# Variants of a nanobody against an ACT domain-containing protein

The target was an ACT domain-containing protein from Actinomycetes.

Target sequence: MTPAFGMAVTRQEDWRMAHDGDIQGTRSGSGPTSPGEPGLRHMTSTPAARPQNLRVLEGRFVLGRVSDISAVAADTDLLALVLGPDGGAAMLRDDTAENGWAALWNGDDAHDPEATGMLSAIVAPLAAGELPVWTAASYDGDLVLVPADRLEEAVGMLRRAGHQVAM

Starting nanobody, numbered sequentially along the chain: QWQLVESGGGLVQAGGSLRLSCTASGFAPGSVGMGWYRQTAGNEREWVAWISASGGTSYADSVKGRFTISRDNAKNTVYLQMNSLKPEDTAVYYCAAFRYDHRSGPFTVYWGQGTPVTVSS

The two are predicted to dock like this:
Amino acid sequence: MTPAFGMAVTRQEDWRMAHDGDIQGTRSGSGPTSPGEPGLRHMTSTPAARPQNLRVLEGRFVLGRVSDISAVAADTDLLALVLGPDGGAAMLRDDTAENGWAALWNGDDAHDPEATGMLSAIVAPLAAGELPVWTAASYDGDLVLVPADRLEEAVGMLRRAGHQVAM
Amino acid sequence: QWQLVESGGGLVQAGGSLRLSCTASGFAPGSVGMGWYRQTAGNEREWVAWISASGGTSYADSVKGRFTISRDNAKNTVYLQMNSLKPEDTAVYYCAAFRYDHRSGPFTVYWGQGTPVTVSS
């Protein structure tokens, strides 16, 4: 049951404008990726390869499989919908959930769609701390969900890895 | 057990108004998104309007500006105010709700029995 990757939008026609030519280089020159930063640092406390500004989104979210896409796609509490070969999965806001998820967003800073290592720099420290995650990538940024009751732990791991996290 | 009960359908002249209601039982108040679909003979159900558990609304293009969806969470009831009705709005209108399963189960859509609306020219 592997969810396939898809777009995290409500409708295709509502998708934000793709790079309509002329990326003005909000990232000038070649990307800031540093292929010269091998993973030879200490296994613990290794700084993130690409420190980022993360924001914890307001609200609590629930995840589940979706067999009826049209109702979910119309719901304005929808955070992400991923369509795969065996159906869809959705992340919806539900502030009443007892065992929900908190969402982290790295998209407040514009990202080159071809930049490498952005998502991995977020999820690798969390995986090292054995936190379960759910992710959905979008054109402007990535969503990373962690169990809401472990949010403080996740924020600590991310800050120790060099990220800035706004609460 | 859950149940969706629609009411308010009927016969109305073009340009007139109707208000549909749908009461959900067996769901916690405010815990579900709800909305309306409609169906004409020989066609698939068409989405009309939706209101999320938190109150956000969305509409099909064919009804924007004419239909308004609202909810009363204390009564677990959703309303569809249909104004400026056209003969093309003639259909059986179905209430729908979806619910999150506690254990990451599917978001299941539940359907009412339908209430017919006829708009005469």
């Amino acid at each position: 049951m592997t969810p396939a990757f898809g777009m995290a939008v409500t409708r295709q026609e509502d998708w934000r404008m793709a790079h309509d030519g002329d990326i003005q280089g909000t990232r000038s020159g070649s990307g800031p990726t540093s292929p010269g930063e091998p993973g030879l640092r200490h296994m613990t406390s290794t700084p993130a390869a690409r420190p980022q500004n993360l924001r914890v989104l307001e609200g609590r979210f629930v995840l589940g499989r979706v067999s009826d896409i049209s109702a979910v796609a119309a719901d304005t509490d929808l955070l992400a919908l991923v369509l795969g070969p065996d159906g869809g999965a959705a992340m919806l806001r539900d502030d009443t959930a007892e065992n929900g998820w908190a969402a982290l967003w790295n998209g407040d800073d514009a990202h080159d769609p071809e930049a490498t290592g952005m998502l991995s720099a977020i999820v690798a420290p969390l995986a090292a701390g054995e936190l379960p995650v759910w992710t959905a990538a979008s054109y402007d940024g990535d969503l990373v969900l962690v169990p809401a009751d472990r949010l403080e732990e996740a924020v600590g791991m991310l800050r120790r890895a060099g990220h800035q996290v706004a609460m | 057990q859950w149940q969706l009960v629609e009411s308010g359908g009927g016969l109305v002249q073009a340009g007139g108004s109707l208000r549909l209601s749908c009461t959900a039982s067996g769901f916690a108040p405010g815990s579900v998104g709800m909305g309306w679909y409609r169906q004409t003979a020989g066609n698939e159900r068409e989405w009309v309007a939706w209101i999320s558990a938190s109150g956000g609304t969305s509409y099909a293009d064919s009804v924007k500006g004419r239909f308004t969806i609202s909810r009363d969470n204390a009564k677990n009831t959703v309303y569809l105010q249909m104004n400026s009705l056209k003969p093309e709005d003639t259909a059986v209108y179905y209430c729908a709700a979806f619910r999150y399963d506690h254990r990451s189960g599917p978001f299941t859509v539940y359907w009412g029995q339908g209430t017919p609306v006829t708009v005469s020219s």

All structures and outcomes described here were predicted by computation, and none was measured in an experiment.

1. The first variant carried P106T in the binder's CDR3, where the proline rested against the target's R65. It ranked better than the starting design and became the running best. The threonine lay against the same arginine, so the contacts did not explain the gain, although release from proline's backbone constraint may have helped the loop fit this target strand.

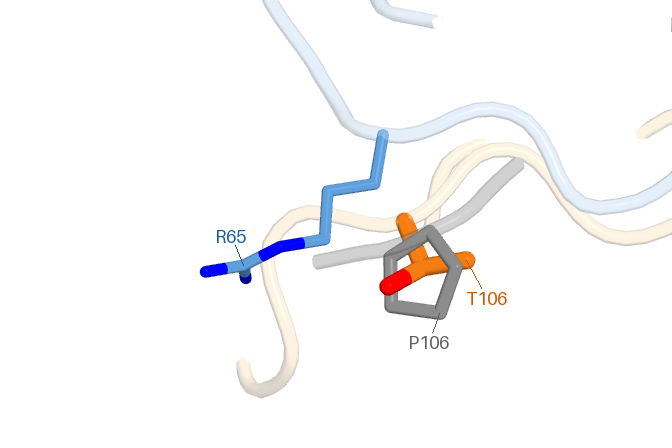
P106T beside the target's R65, with the old side chain in gray, the new one in orange and target residues in blue. Dashes in these pictures mark polar contacts in a single prediction; the description keeps to bonds found in a majority of the models.

2. Two mutations were made together: A53K in CDR2, where the alanine grazed the target's D77, and T108L in CDR3, where the threonine had only marginal contact with the target's S67. By the model, this variant was more likely to bind, and both mutations were carried forward. K53 formed a salt bridge with the target's D94, L108 stayed at the fringe of S67, and the binder's Y100 lost its packing against the target's L63. Neither mutation could be credited separately.

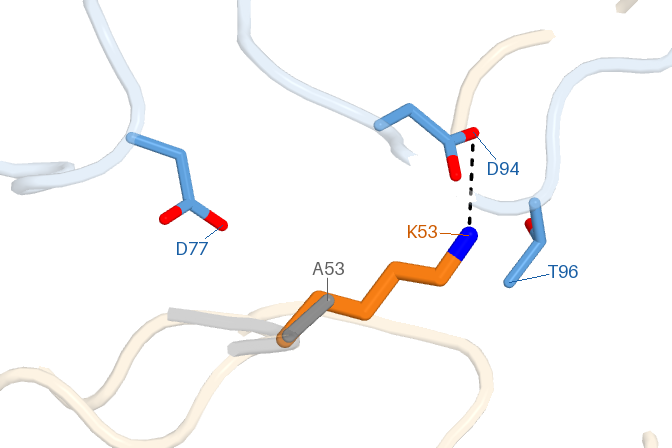
A53K with the target's D77, D94 and T96.

3. G56P replaced a CDR2 glycine that lay just within reach of the target's T76. The mutation was computed to be unfavorable and was dropped. Proline made no closer contact, and backbone hydrogen bonds were lost from the binder's S54 and F107 to the target's D77 and S67, respectively. The CDR2 turn may need a conformation that glycine adopts more easily than other residues.

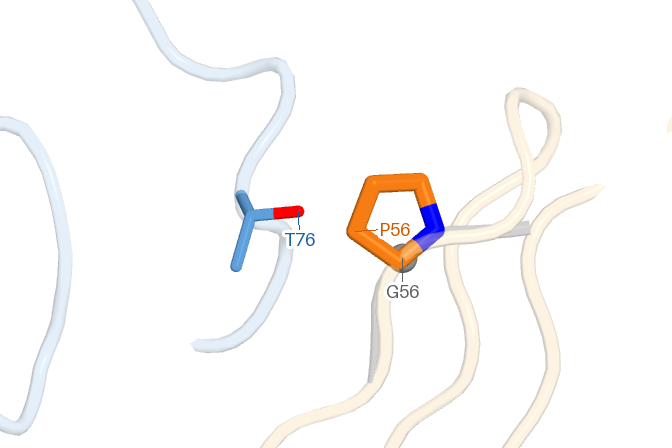
G56P near the target's T76, with the old binder laid onto the new pose.

4. In CDR3, V109I added a carbon to a side chain that sat against the target's D68. The ranking was essentially unchanged, and valine was retained. Isoleucine kept the D68 contact and made a backbone hydrogen bond to the target's S67, while the binder's K53, F98 and Y100 gained contacts of their own. These additions brought no evident advantage.

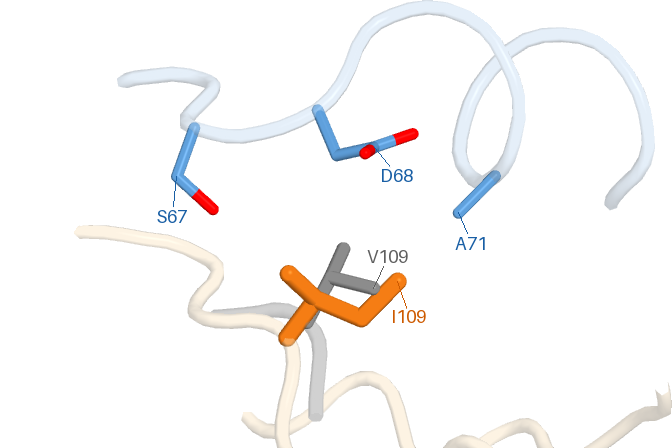
V109I with the target's S67, D68 and A71.

5. S52H altered a CDR2 serine that was hydrogen-bonded to the target's T76. This variant ranked far worse than the running best and was set aside. Histidine pressed against the target's T76 and D77 and bonded to the latter, but the binder's S54 lost its hydrogen bonds to D77, as did framework residue Y37 its bond to the target's S70. The ring probably crowded a polar junction suited to small side chains.

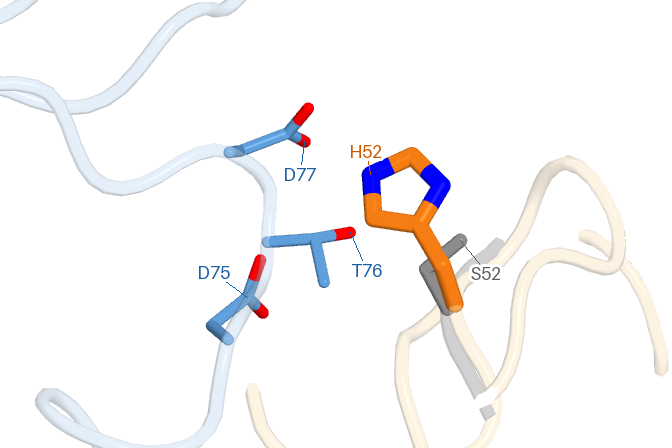
S52H with the target's D75, T76 and D77, the old binder superposed on the new pose.

6. The CDR3 tyrosine changed by Y100W lay against the target's V62 and formed a hydrogen bond to the backbone of its L63. The model rated the variant less likely to bind, so tyrosine stayed. Tryptophan preserved the V62 contact but not the hydrogen bond, and a new bond from the binder's K53 to the target's T96 did not compensate. The tyrosine hydroxyl seemed better placed to meet the strand's polar backbone.

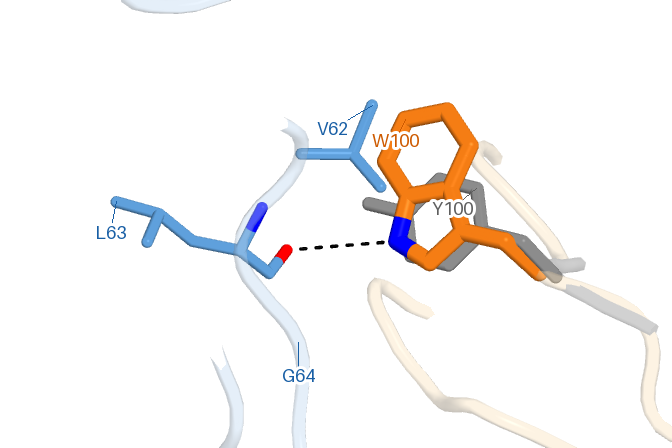
Y100W beside the target's V62, L63 and G64.

7. G33Y in CDR1 and G56T in CDR2 gave side chains to two glycines that only brushed the target's D75 and T76, respectively. The pair was computed to be strongly unfavorable, and neither was kept. Y33 reached the target's D75 and L92, and T56 settled against T76. Despite some gains elsewhere, the binder's Y37 and S52 lost their hydrogen bonds to the target's S70 and T76. Added bulk may have disturbed the fit, but the effects of the two mutations could not be separated.

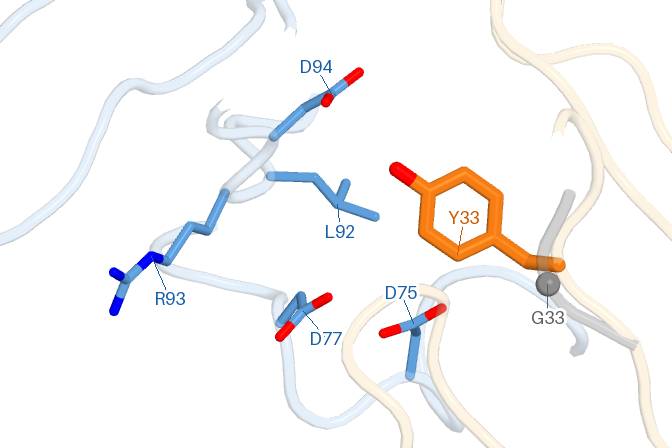
G33Y with the target's D75, D77, L92, R93 and D94, the old binder overlaid on the new pose.

8. F98L exchanged an aromatic ring for a smaller, branched side chain at a CDR3 position touching the target's V72, D75 and L92. The variant ranked better and became the running best. Leucine kept V72 and D75, gave up L92 and gained the target's A71. Its shape plausibly fitted the helical surface of A71 and V72 more comfortably while keeping the contact hydrophobic.

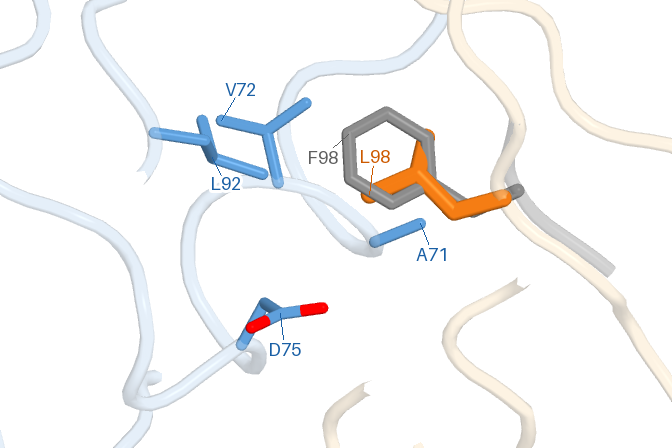
F98L among the target's A71, V72, D75 and L92.

9. S58M removed a CDR2 hydroxyl that bonded to the backbone of the target's A74. By the model, binding was about as likely as before, and the running best kept serine. Methionine lay across the target's A74 and T76, suggesting that the new packing roughly offset the lost hydrogen bond.

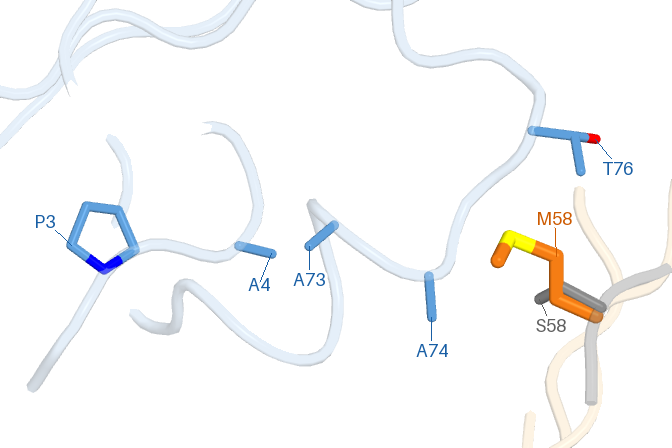
S58M with the target's P3, A4, A73, A74 and T76.

10. Y100T and F107S together replaced two CDR3 aromatics with small polar residues. Y100 had contacted the target's V62 and the backbone of L63, while the F107 ring covered the target's V62, L63, G64, A90 and L92. The variant was far less likely to bind, by the model, and was discarded. T100 retained only the V62 contact. S107 kept the backbone hydrogen bonds to the target's R65 and S67 but none of the ring's packing, and the binder shifted on the target. Uncovering this hydrophobic patch was a likely cause, though the lost bond to L63 may also have contributed.

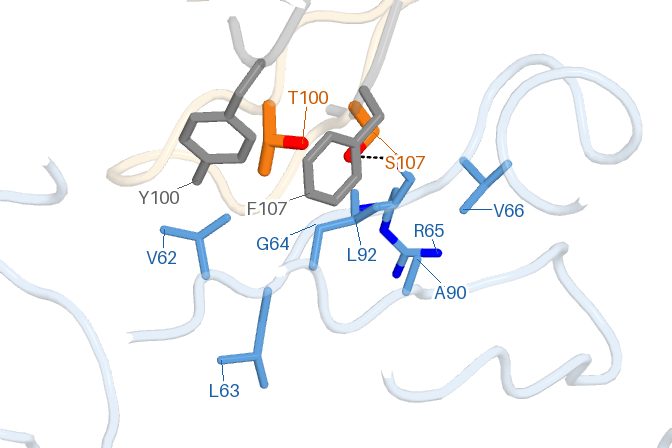
F107S and Y100T with the target's V62 to V66, A90 and L92.

11. W50R replaced a CDR2 tryptophan that spanned the target's A71, A74 and D75 and was hydrogen-bonded to D75. It ranked worse and was not adopted. Arginine formed a salt bridge with D75 and bonded to the backbone of A71, but the binder's Y37 lost its hydrogen bonds to the target's S70 and A71, and L98 also lost contact with A71. Charge pairing apparently could not replace a broad ring lying over the small alanines of the helix.

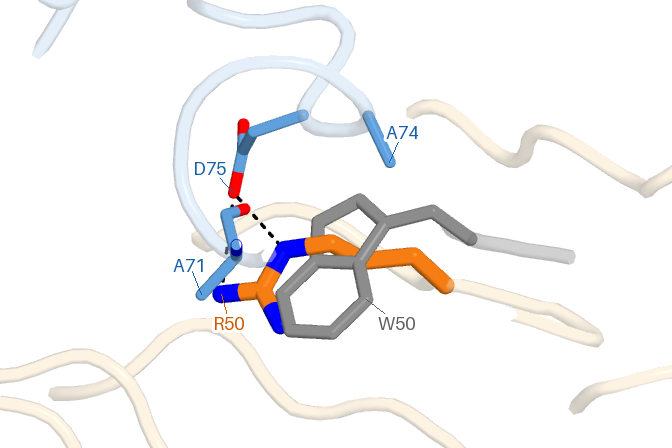
W50R against the target's A71, A74 and D75.

12. K53N took the positive charge from the CDR2 residue that was salt-bridged to the target's D94. The mutation was computed to be roughly neutral, and lysine remained. Asparagine left D94 and only skimmed the target's D77, to which the binder's S52 gained a hydrogen bond. The salt bridge thus appeared dispensable, either because it contributed little or because the new bond made up for it.

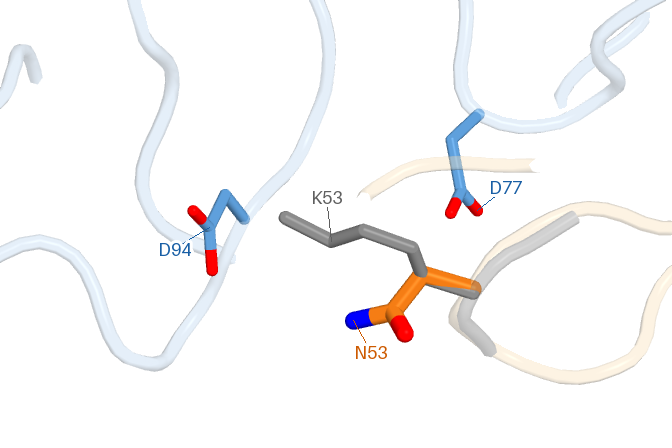
K53N near the target's D77 and D94.

13. At the same position, K53R substituted a guanidinium group for the lysine amine paired with the target's D94. The variant ranked level with the running best, which was left unchanged. Arginine reproduced both the packing and the salt bridge, consistent with a position that tolerated several polar side chains.

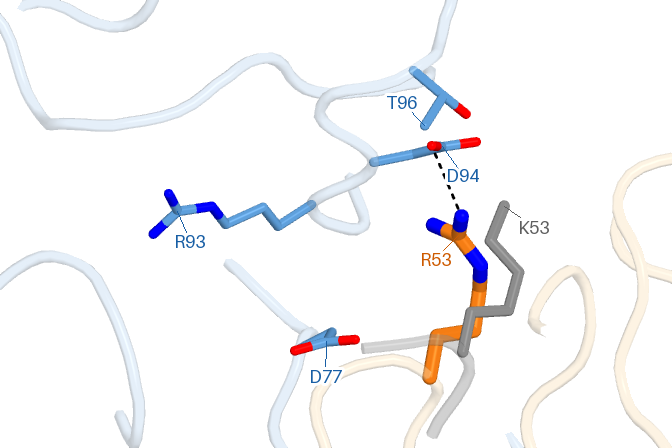
K53R with the target's D77, R93, D94 and T96.

14. G56N placed an amide side chain at the CDR2 glycine bordering the target's T76. The model judged binding less likely, and glycine was kept. Asparagine made only glancing contact with the target's T76 and D77. Nearby, the hydrogen bond from the binder's S52 moved from T76 to D77, while Y37 switched from the side chain of the target's S70 to its backbone. As with proline, the result suggested that this turn depended on glycine's small size or backbone freedom.

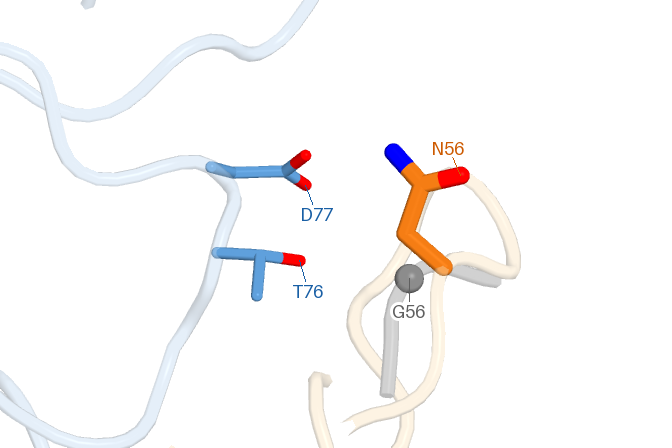
G56N beside the target's T76 and D77.

15. G105Q changed a CDR3 glycine whose backbone was hydrogen-bonded to that of the target's R65. There was no appreciable change in ranking, and the mutation was not carried forward. Glutamine made the same bond, and packing against the target's L63 passed from the binder's F107 to Y100. A contact made through the main chain presumably placed few demands on the side chain.

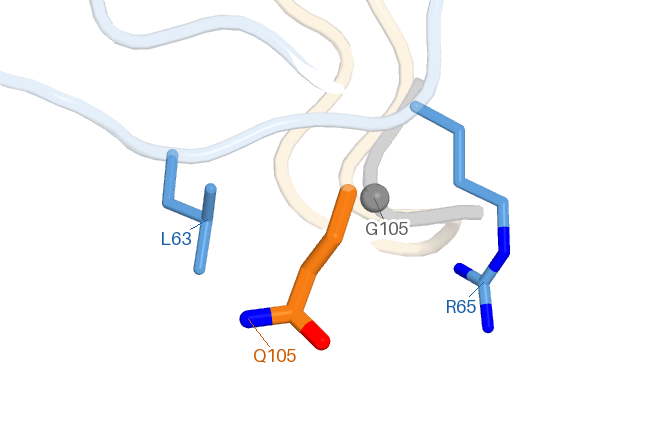
G105Q with the target's L63 and R65, the old binder superposed on the new pose.

16. S54Y introduced a large ring at a CDR2 serine that bonded to the target's D77 through both backbone and side chain. The computed effect was neutral, so serine stayed. Tyrosine lost those bonds but lay against the target's D77, R93 and D95 and bonded to the D95 backbone, while the binder's S52 gained a bond to D77. One set of interactions seemed to substitute for the other.

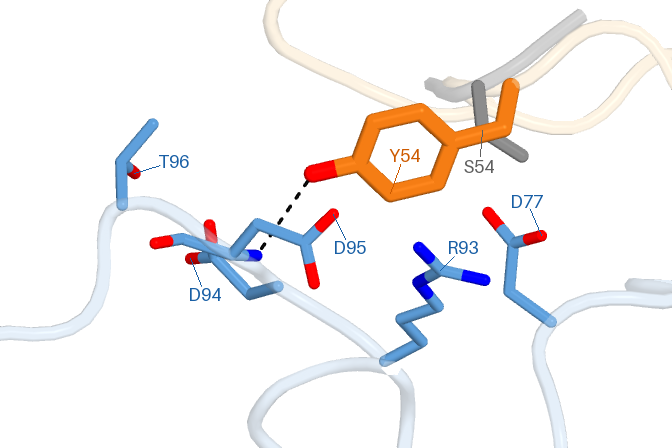
S54Y with the target's D77 and R93 to T96.

17. F107N put a small amide in place of the CDR3 ring covering the target's V62, L63, G64, A90 and L92. The variant ranked worse and was rejected. Asparagine preserved the backbone hydrogen bonds to the target's R65 and S67 and added a side-chain bond to the R65 backbone. However, the ring's packing disappeared, along with the bond from the binder's Y100 to L63. This single mutation supported the inference that the patch favored a hydrophobic partner over additional hydrogen bonding.

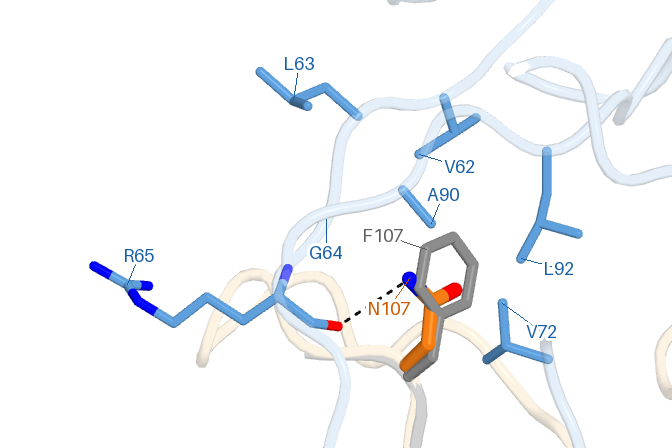
F107N with the target's V62 to R65, V72, A90 and L92.

The best design overall was variant 8, which combined A53K, F98L, P106T and T108L. It ranked far better than the starting nanobody, and its interface was predicted with confidence.

Final sequence: QWQLVESGGGLVQAGGSLRLSCTASGFAPGSVGMGWYRQTAGNEREWVAWISKSGGTSYADSVKGRFTISRDNAKNTVYLQMNSLKPEDTAVYYCAALRYDHRSGTFLVYWGQGTPVTVSS

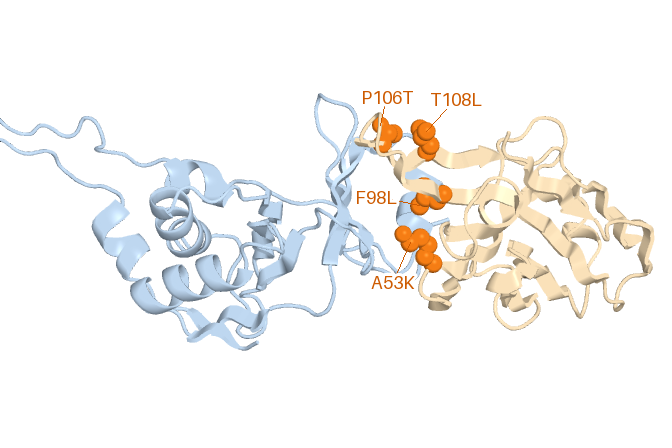
The final complex, with the target in pale blue, the binder in pale orange and side chains that differ from the start as orange spheres.

Against the target's strands, the predictions favor a CDR3 that combines hydrophobic cover with backbone hydrogen bonds. The binder's F107 supplied a ring for the patch around the target's V62, A90 and L92, Y100 bonded to the backbone of the target's L63, and the main chain of binder residues 104, 105 and 107 engaged the target's R65 or S67. Threonine was preferred to proline at binder position 106. At the target's helix and the adjoining D75, the predictions favor tryptophan over arginine at binder position 50 and leucine over phenylalanine at 98, with framework residues Y37 and W47 alongside.

At the target's T76 and D77 loop, the favored binder has a small hydrogen-bonding residue at 52 and glycine at 56. Binder positions 53, 54, 58, 105 and 109 tolerated the alternatives tried, and A53K and T108L were shown to help only as a pair. The predictions argue against bulk at 52, replacing G56, tryptophan at 100 and small polar residues at 107. They also give little reason to add a salt bridge or hydrogen bond at the expense of the ring packing at 50 or 107.